The target is a quercetin dioxygenase-like cupin family protein from Lonepinella: MKKVLSLLAITTFALAHQAIAQESSPTTVKIETGTQAGKVLTEKGRVFVNQSGTVVHGFFKAGDKMKRHNHDGYELFFTVLKGKANIVLDDKETHPINAGEILYFNGKHFINADFPEETEVLISLIKE

The starting binder is a nanobody of 112 residues: EVQLVESGGGLVQAGGSLRLSCVASGITDSLFPMAWYRQPPGNERDWVATILADRTSYADSVKGRFTVSRDNAKNTLYLQMNSLEPEDTATYYCWDMSDFIWGQGTLVTVSS

A model of the two together, with the target as the first chain:
């Protein structure tokens, strides 16, 4: 829930600076299909965002590491499309994930990972 | 090629404030999950904050003092740091999960 008072702290009286720092810019990322019903996505990054969730198309080089963090308020589905991800949850629960496999976890948990080979992933983050 | 450039670091006295910026540039302006990490002198990089869409999360040590935000039109991630303590002294890095890219870092020194 977002209150008008917290928005006022960033809006009118310091709009140019606080609006940039505190502005909740539209975070919706729509997929432009033009006149077609669908589109094949090859782009990397956060390819879809709305109020229900986010889809990330990620690429890692062999030896890359994802440092420890979490995504509180989301359900995560970490899919390996190519390669391998060695995922660790909460510093102790290890999950090697191969191509074609999906790891589910709640975003309150901390994740870190390593990628022993070139790895392509699809990460779906669904709001709770 | 995505490039991340941090700025806004400097020397500040305890109790002070700084705002860090991370400008993302590259061929894909697709939005990506972004995070701030920091590396205190002689230590490993530690997680500070994550922003994804309208949700944020913070390390316990900075909760209530630091605020992460972003301006998608400028491909810029911000870290507002208030009530700074000497323990906040570190090189601050932003991170792009989708490309596994780090910036060069910006040094924050908090003196007592």
């Amino acid at each position: 829930m977002k209150k008008v008072l917290s928005l006022l702290a960033i809006t009118t009286f310091a709009l140019a600076h606080q609006a940039i720092a505190q502005e909740s810019s539209p975070t919706t990322v729509k997929i432009e299909t033009g006149t077609q019903a669908g589109k094949v996505l090859t782009e990397k990054g956060r390819v879809f965002v709305n109020q229900s969730g986010t889809v990330v198309h990620g690429f890692f080089k062999a030896g890359d590491k994802m440092k420890r963090h979490n995504h509180d308020g989301y359900e995560l589905f970490f899919t390996v499309l190519k390669g391998k991800a060695n995922i660790v949850l909460d510093d102790k629960e290890t999950h090697p994930i191969n191509a074609g496999e999906i790891l589910y976890f709640n975003g309150k948990h901390f994740i870190n990972a390593d990628f022993p080979e070139e790895t392509e992933v699809l990460i779906s983050l669904i709001k709770e | 090629e995505v490039q991340l450039v941090e700025s806004g670091g400097g020397l500040v006295q305890a109790g002070g404030s700084l705002r860090l910026s991370c400008v993302a540039s590259g061929i894909t302006d697709s939005l990506f999950p972004m995070a701030w990490y920091r590396q205190p002198p002689g230590n490993e990089r530690d997680w500070v904050a994550t922003i994804l869409a309208d949700r944020t999360s913070y390390a316990d040590s900075v909760k209530g003092r630091f605020t992460v935000s972003r301006d998608n039109a400028k491909n810029t991630l911000y870290l507002q740091m208030n009530s700074l303590e000497p323990e906040d002294t570190a090189t601050y890095y932003c991170w792009d999960m989708s490309d596994f890219i780090w910036g060069q870092g910006t040094l924050v020194t908090v003196s007592s």

Every structure and outcome here comes from computation, and none from experiment. Residues are numbered sequentially along each chain, without an antibody numbering scheme.

The site spans strands and loops of the target. The binder's framework residues Tyr37, Arg45, Trp47 and Trp102 lie along the target loop from Lys67 to His69. Its second binding loop, CDR2, reaches target Asn70, Tyr74 and Lys127, while CDR3 meets target Lys44, Gly45, Phe60 and Met66. This starting design is our running best until another beats it.

We begin in CDR3, swapping aspartate 99 to serine and phenylalanine 100 to arginine. Asp99 forms a salt bridge with target Lys44, and Phe100 rests against target Phe60, Asp64, Lys65 and Met66. Is this design predicted to bind worse than the running best? Yes, far worse. It has no reliable placement on the target. Giving up a salt bridge and an aromatic contact together may be too costly.

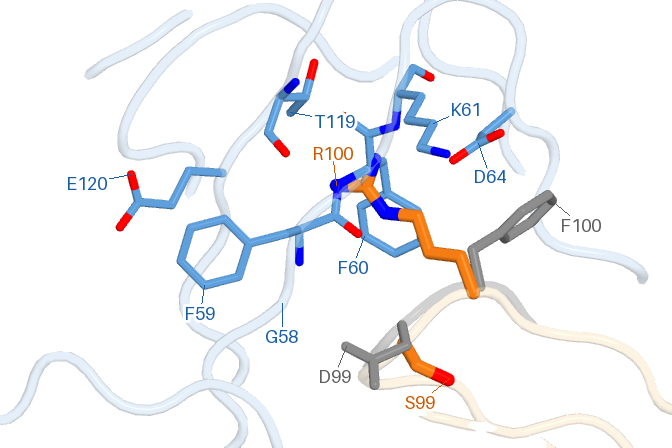
Aspartate 99 to serine and phenylalanine 100 to arginine, overlaid on the earlier pose near target Phe60 and Asp64, with old side chains gray, new ones orange and target residues blue. In every panel, a dashed line is a polar contact in that particular model; the text follows the consensus of the predictions, so the two can differ.

Now take isoleucine 27 to leucine and phenylalanine 100 to glutamate. Ile27, in CDR1, has no lasting target contact, and Phe100 sits on the patch around target Phe60. Should we expect a gain in binding? Yes, the prediction improves, and this becomes the running best. Glu100 hydrogen-bonds to the backbone of target Lys65, despite the like charge of target Asp64 nearby. Leu27 still finds no steady partner, while binder Phe32 picks up target Val29. The new hydrogen bond may help, but the swaps cannot be judged separately.

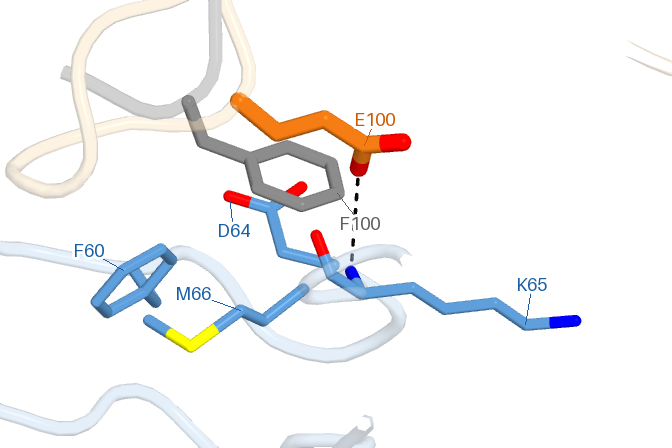
Phenylalanine 100 to glutamate, beside target Phe60, Asp64, Lys65 and Met66.

On that base come alanine 53 to glycine and aspartate 99 to tyrosine. Ala53, in CDR2, only grazes the target, and Asp99 pairs with target Lys44 while lying near target Asp64. Is this design predicted to bind more tightly? Yes, more tightly, and both swaps are kept. The binder shifts, and Tyr99 lies against target Lys44 and Gly45, with a backbone hydrogen bond to Lys44. Gly53 just brushes target Tyr74, Glu100 gains target Phe60, and Trp95 leaves target Met66. Trading charge repulsion for ring packing plausibly contributes, as might glycine's flexibility.

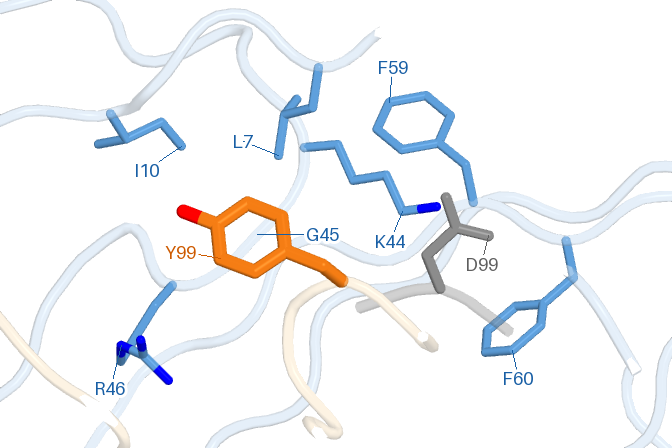
Aspartate 99 to tyrosine, near target Lys44, Gly45 and Arg46.

Consider threonine 28 to aspartate and serine 30 to leucine, both in CDR1. Thr28 has no consistent partner, and Ser30 makes a backbone hydrogen bond to target Arg46. Better binder, worse binder, or equivalent? Better, by prediction, so this is the new running best. Both new residues only skim Arg46, but the pose moves. Binder Leu27 now leans on that arginine, Asp29 makes a backbone hydrogen bond to it, and Phe32 gains target Phe48, while Tyr99 loses its bond to target Lys44. The benefit seems indirect, arising from how the loop settles.

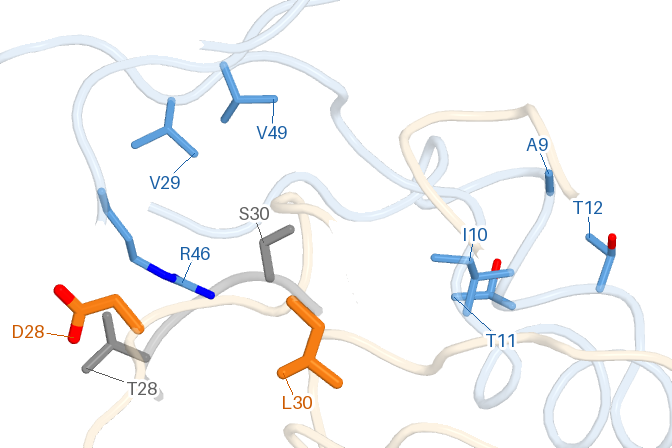
Threonine 28 to aspartate and serine 30 to leucine, near target Val29, Arg46 and Val49.

Next are phenylalanine 32 to tryptophan and leucine 52 to tyrosine. Phe32, in CDR1, touches target Arg46, Phe48 and Val49, and Leu52, in CDR2, nestles among target Thr54, Tyr74 and Leu125. Is predicted binding worse than for the running best? Yes, much worse. No dependable pose emerges. Both side chains grow at positions already in close contact, so crowding is a reasonable guess.

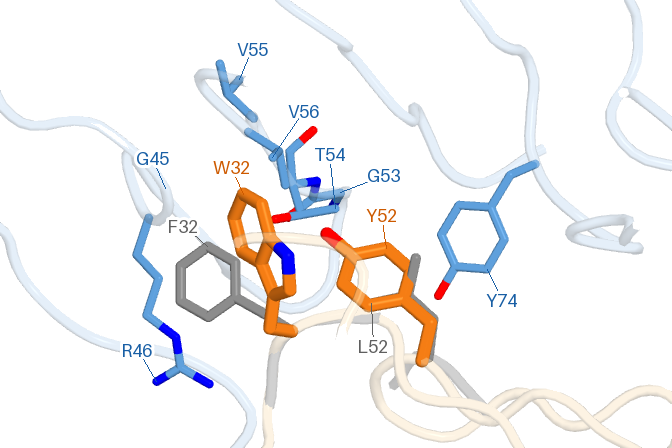
Phenylalanine 32 to tryptophan and leucine 52 to tyrosine, overlaid on the earlier pose near target Arg46, Thr54 and Tyr74.

Try phenylalanine 32 to tyrosine with proline 33 to glutamate. Phe32 lies by target Phe48, and its neighbor Pro33 rests on target Thr54 and His71. Does this count as a gain in binding? No, it is a large predicted loss. Tyr32 hydrogen-bonds to target Tyr74 and Glu33 to target His71, but the binder shifts, and its Leu27, Leu31 and Leu52 lose target Arg46, Val49 and Thr54, respectively. The new polar bonds apparently fail to repay the lost packing.

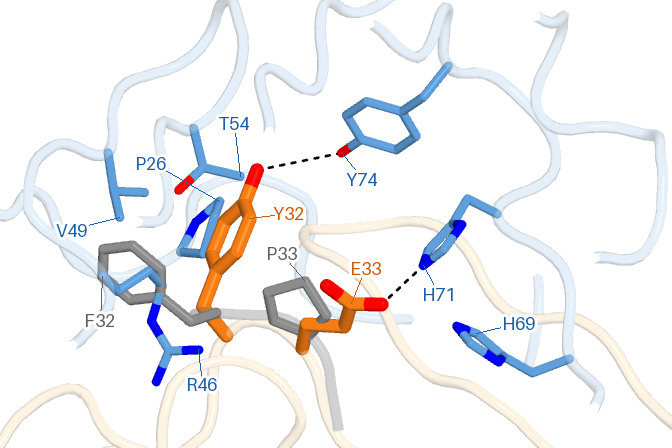
Phenylalanine 32 to tyrosine and proline 33 to glutamate near target His71 and Tyr74, with the old binder overlaid on the new pose.

Suppose we swap leucine 27 to lysine and serine 57 to threonine. Leu27 leans on target Arg46, and Ser57, in CDR2, hydrogen-bonds to target Asn70. Does the modelled binder hold on more tightly? No, far less tightly. Lys27 forms a salt bridge with target Glu43, and Thr57 keeps the Asn70 bond and touches target Asp72. Yet the pose moves, and binder Asp29 loses both its salt bridge and its backbone bond to target Arg46. That loss may outweigh the new charge pair.

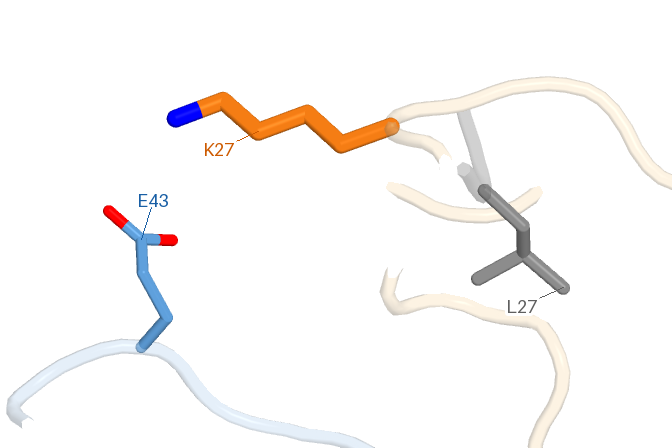
Leucine 27 to lysine beside target Glu43, with the old binder overlaid on the new pose.

Take proline 33 to threonine and serine 98 to lysine. Pro33 contacts target Thr54 and His71, while Ser98, in CDR3, sits against target Gly45. Is the prediction better, worse, or equivalent? Far worse. The binder finds no convincing position. Threonine may loosen a loop that proline holds in shape, or lysine may be too long and too positive so near target Arg46.

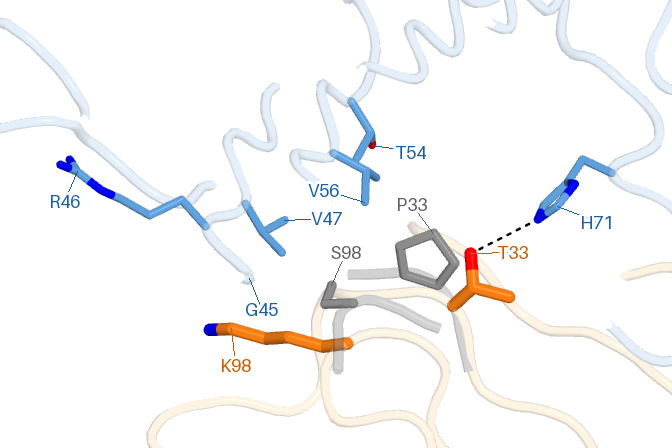
Proline 33 to threonine and serine 98 to lysine, near target Gly45, Arg46, Thr54 and His71.

Here we swap aspartate 54 to glutamine and serine 98 to aspartate. Asp54, in CDR2, makes a salt bridge with target Lys127, and Ser98 touches target Gly45. Is this design expected to bind worse? Yes, by a wide margin. Its placement is too uncertain to read contacts from. Neutral glutamine cannot keep the salt bridge, which may matter, though the new charge at position 98 could also be responsible.

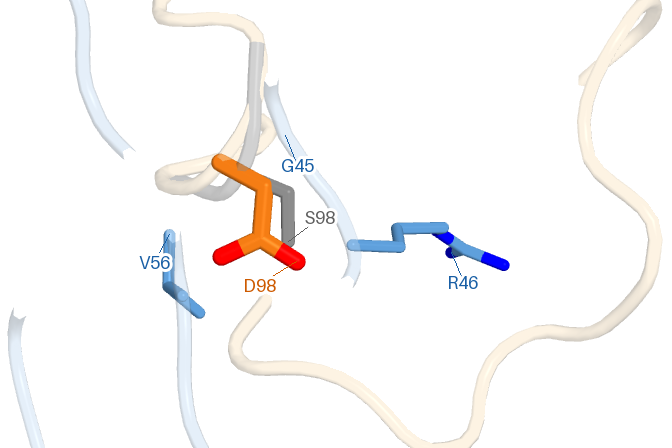
Serine 98 to aspartate, overlaid on the earlier pose near target Gly45, Arg46 and Val56.

Within CDR2, consider arginine 55 to tyrosine and serine 57 to leucine. Arg55 hydrogen-bonds to the backbone of target Gly73 and lies along target Tyr74 and the like-charged Lys127, while Ser57 bonds to target Asn70. Should we call this a gain in binding? No, predicted binding falls sharply. No trustworthy pose remains. The original hydrogen bonds may be worth more than relief from the repulsion.

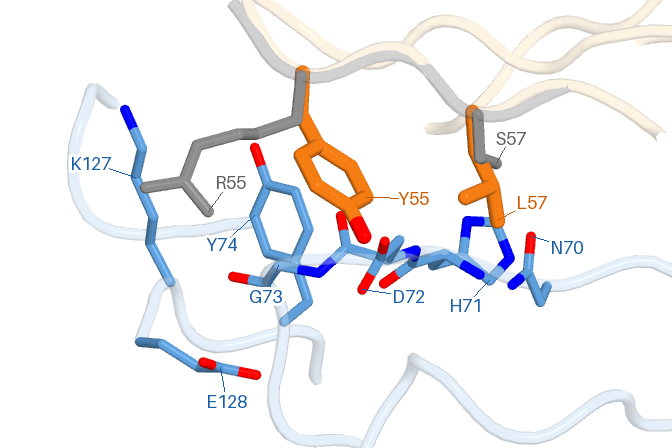
Arginine 55 to tyrosine and serine 57 to leucine, overlaid on the earlier pose near target Asn70, Gly73 and Lys127.

Now come leucine 27 to glutamate and glutamate 100 to glycine. In the running best, Leu27 touches target Arg46 and Glu100 touches target Phe60. Is the computed binding tighter? No, far weaker. Glu27 makes no lasting contact, even with the oppositely charged Arg46, and Gly100 hardly reaches Phe60. Binder Pro33 and Trp47 also lose target Thr54 and Asn70, respectively. Thinner packing across the interface is a likely cause.

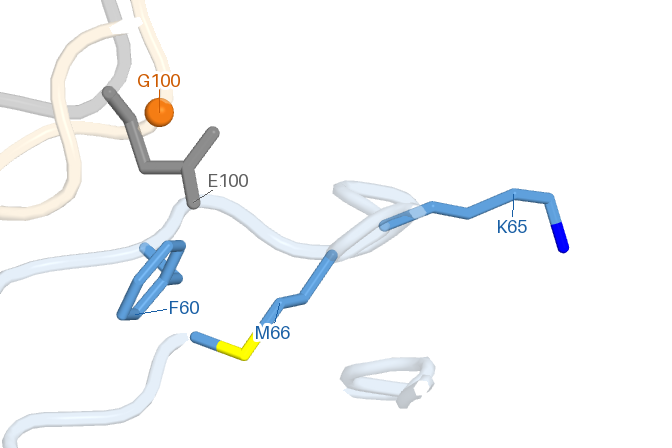
Glutamate 100 to glycine, beside target Phe60, Lys65 and Met66.

Evaluate arginine 55 to glutamine with methionine 97 to serine. Arg55 bonds to the backbone of target Gly73, and Met97, in CDR3, covers target Val56 and Ile123. Better, worse, or equivalent? A much worse binder, by prediction, with no settled pose. Serine is probably too small and polar to cover those hydrophobic strand residues, although losing the arginine may also hurt.

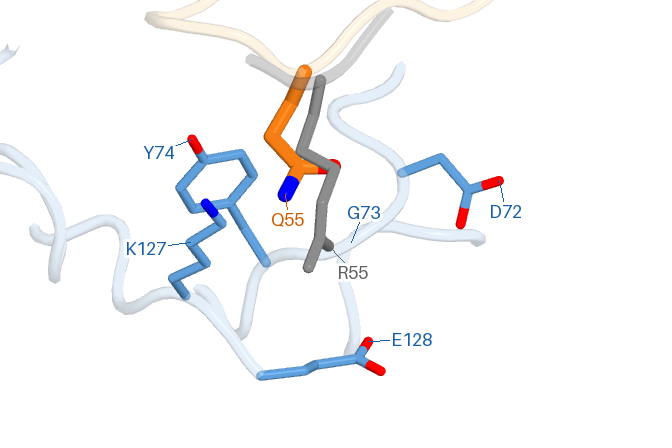
Arginine 55 to glutamine, overlaid on the earlier pose near target Gly73, Tyr74 and Lys127.

Another design swaps proline 33 to arginine and serine 98 to threonine. The proline lies on target Thr54 and His71, the serine on target Gly45. Does it bind worse than the running best? Yes, it is predicted to be far worse. It cannot be placed with confidence. A long, charged arginine may not fit where compact proline sits, and threonine's extra methyl group cannot be cleared of blame.

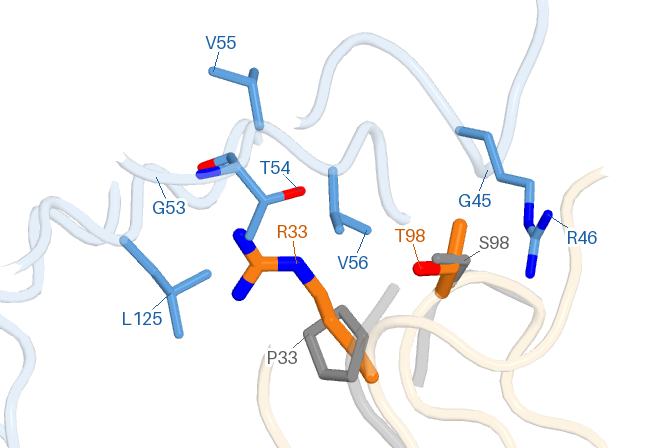
Proline 33 to arginine and serine 98 to threonine, overlaid on the earlier pose near target Gly45, Thr54 and Val56.

Turn to arginine 55 to tryptophan and serine 57 to threonine, at the residues that hydrogen-bond to target Gly73 and Asn70. Is a gain in binding expected? No, a heavy loss is predicted. The complex has no well-defined arrangement. Thr57 keeps its hydrogen bond in an earlier design, which casts some suspicion on the bulky tryptophan, but that design also fares badly.

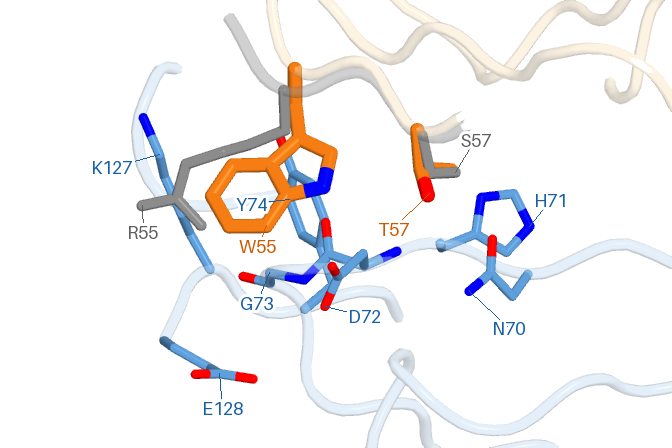
Arginine 55 to tryptophan and serine 57 to threonine, overlaid on the earlier pose near target Asn70, Gly73 and Tyr74.

Next, swap aspartate 54 to glutamate and serine 98 to isoleucine. Asp54 pairs with target Lys127, and Ser98 lies against target Gly45. Does this design bind more tightly? No, far less tightly in the prediction, and again without a reliable pose. Glutamate preserves the charge, so the trouble may be its extra reach, or the bulk of isoleucine against the target backbone.

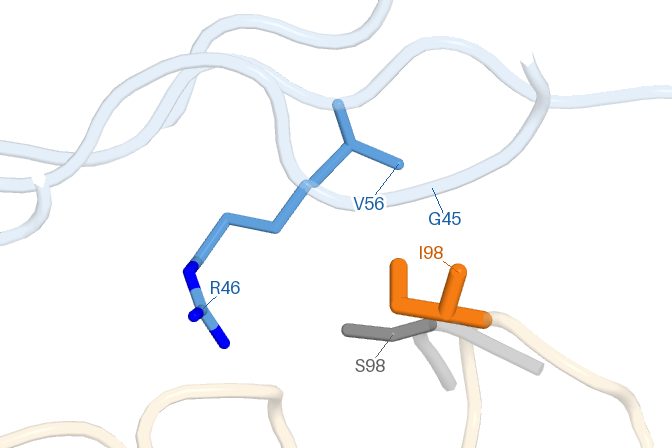
Serine 98 to isoleucine, beside target Gly45, Arg46 and Val56.

Consider phenylalanine 32 to tyrosine with tyrosine 99 to aspartate. Phe32 contacts target Arg46, Phe48 and Val49, and Tyr99 covers target Gly45 and Arg46. Better binder, worse binder, or equivalent? Worse, as computed. Tyr32 retains those contacts, adds target Val29 and hydrogen-bonds to the Phe48 backbone, while Asp99 forms a salt bridge with Arg46. The contacts alone do not explain the decline, though the ring at position 99 may be worth more than a charge pair.

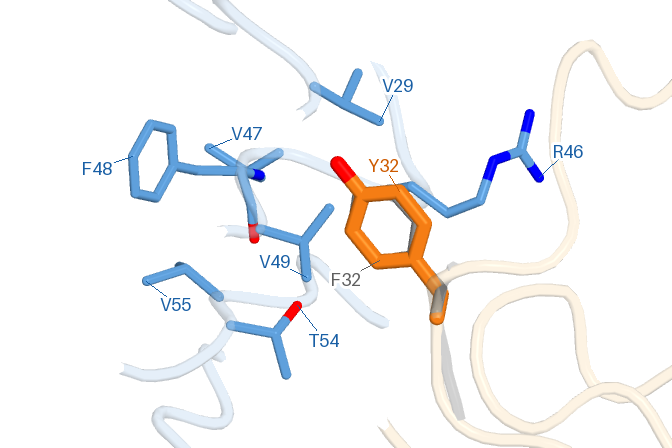
Phenylalanine 32 to tyrosine, among target Val29, Arg46, Phe48 and Val49.

Now pair phenylalanine 32 to tyrosine with threonine 50 to isoleucine. Phe32 sits by target Phe48 as before, and Thr50, in CDR2, hydrogen-bonds to the backbone of target Asn70. Is this design predicted to bind worse than the running best? Yes, it is worse. Tyr32 bonds to the backbone of target Val47 and Phe48, and Ile50 touches target His69 but has no hydroxyl for Asn70. Binder Leu27, Pro33 and Trp47 also give up some packing. These losses may outweigh what the tyrosine adds.

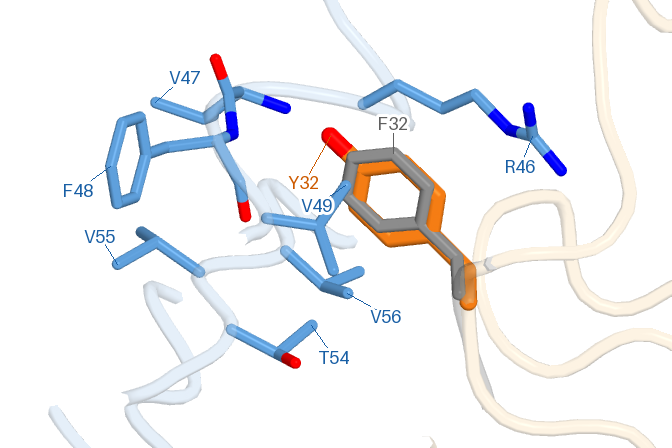
Phenylalanine 32 to tyrosine, among target Arg46, Val47, Phe48, Thr54 and Val56.

Suppose we swap serine 57 to methionine and serine 98 to tyrosine. Ser57, in CDR2, hydrogen-bonds to target Asn70, and Ser98, in CDR3, rests against target Gly45. Should this count as a gain in binding? No, it is a large predicted loss. The binder has no dependable position on the target. Methionine lacks the hydroxyl that serine offers Asn70, and a tyrosine ring may be too large for the space beside Gly45, so either swap could be responsible.

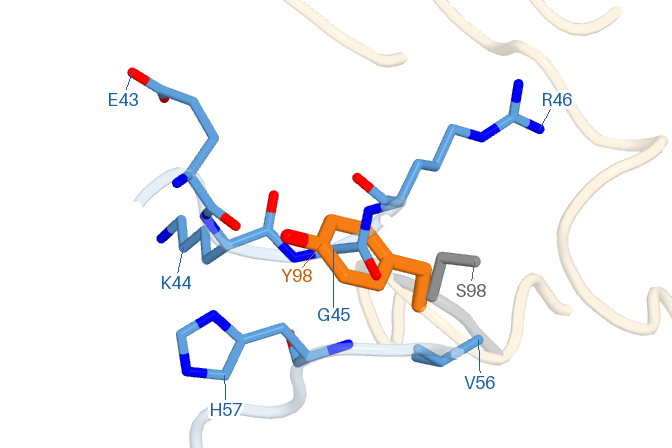
Serine 98 to tyrosine, overlaid on the earlier pose near target Lys44, Gly45, Arg46 and Val56.

Take leucine 30 to tryptophan and threonine 50 to serine. Leu30 only brushes target Arg46, and Thr50 bonds to the backbone of target Asn70. Does the modelled design bind more tightly than the running best? No, far less tightly. Trp30 still just grazes Arg46, and Ser50 keeps the hydrogen bond. Binder Pro33 loses target His71 while Ser98 gains target Arg46, but such modest changes leave the size of the drop unexplained.

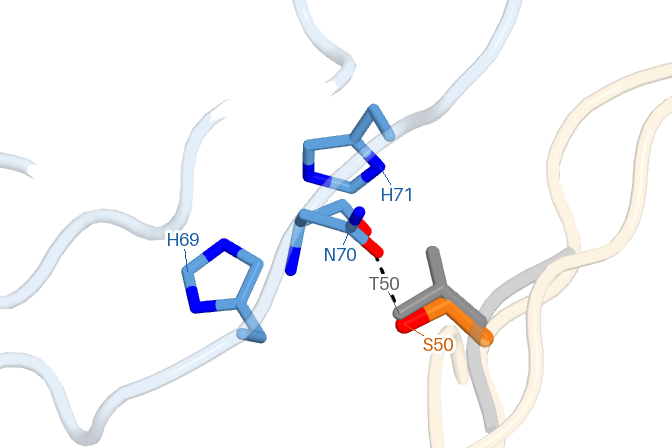
Threonine 50 to serine, beside target His69, Asn70 and His71.

The best design overall therefore carries isoleucine 27 to leucine, threonine 28 to aspartate, serine 30 to leucine, alanine 53 to glycine, aspartate 99 to tyrosine and phenylalanine 100 to glutamate. It is predicted to bind far better than the start, with a confidently modelled interface. Its sequence is: EVQLVESGGGLVQAGGSLRLSCVASGLDDLLFPMAWYRQPPGNERDWVATILGDRTSYADSVKGRFTVSRDNAKNTLYLQMNSLEPEDTATYYCWDMSYEIWGQGTLVTVSS

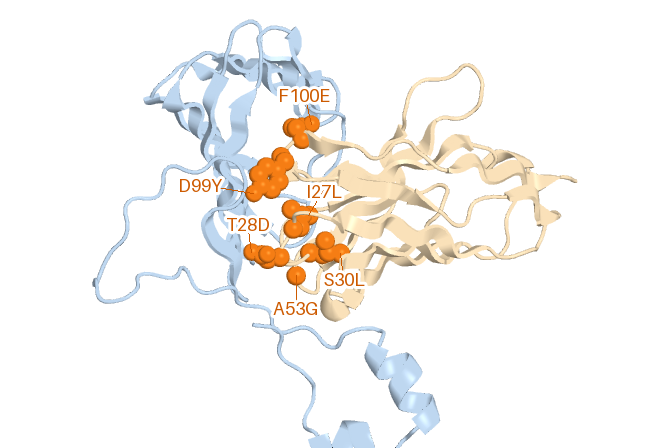
The whole final complex, with the target pale blue, the binder pale orange and the side chains that differ from the start shown as orange spheres.

So what does this target want from a binder? In CDR1, the predictions favor surrounding target Arg46 with an aliphatic Leu27, an acidic Asp29 and an aromatic Phe32, while Leu31 reaches target Val49 and a compact Pro33 rests on target Thr54 and His71. In CDR2, they favor the hydroxyl-bearing Thr50 and Ser57 at target Asn70, a hydrophobic Leu52 by target Tyr74, a short acidic Asp54 opposite target Lys127, and Arg55 bonded to the backbone of target Gly73.

In CDR3, they favor a hydrophobic Met97 over target Val56 and Ile123, a small Ser98 at target Gly45, an aromatic Tyr99 over target Gly45 and Arg46, and Glu100 reaching target Phe60. Binder Trp95 and the framework residues Tyr37, Arg45, Trp47 and Trp102 hold the target loop from Lys67 to Asn70, though no swap tests them.

The predictions disfavor designs that enlarge binder position 32 or 98, replace Pro33, or alter the CDR2 residues that hydrogen-bond or pair charges with the target. Because the swaps all come in pairs, each of these preferences is an inference. Across the designs, a new hydrogen bond or salt bridge often fails to improve predicted binding when existing packing is lost along with it.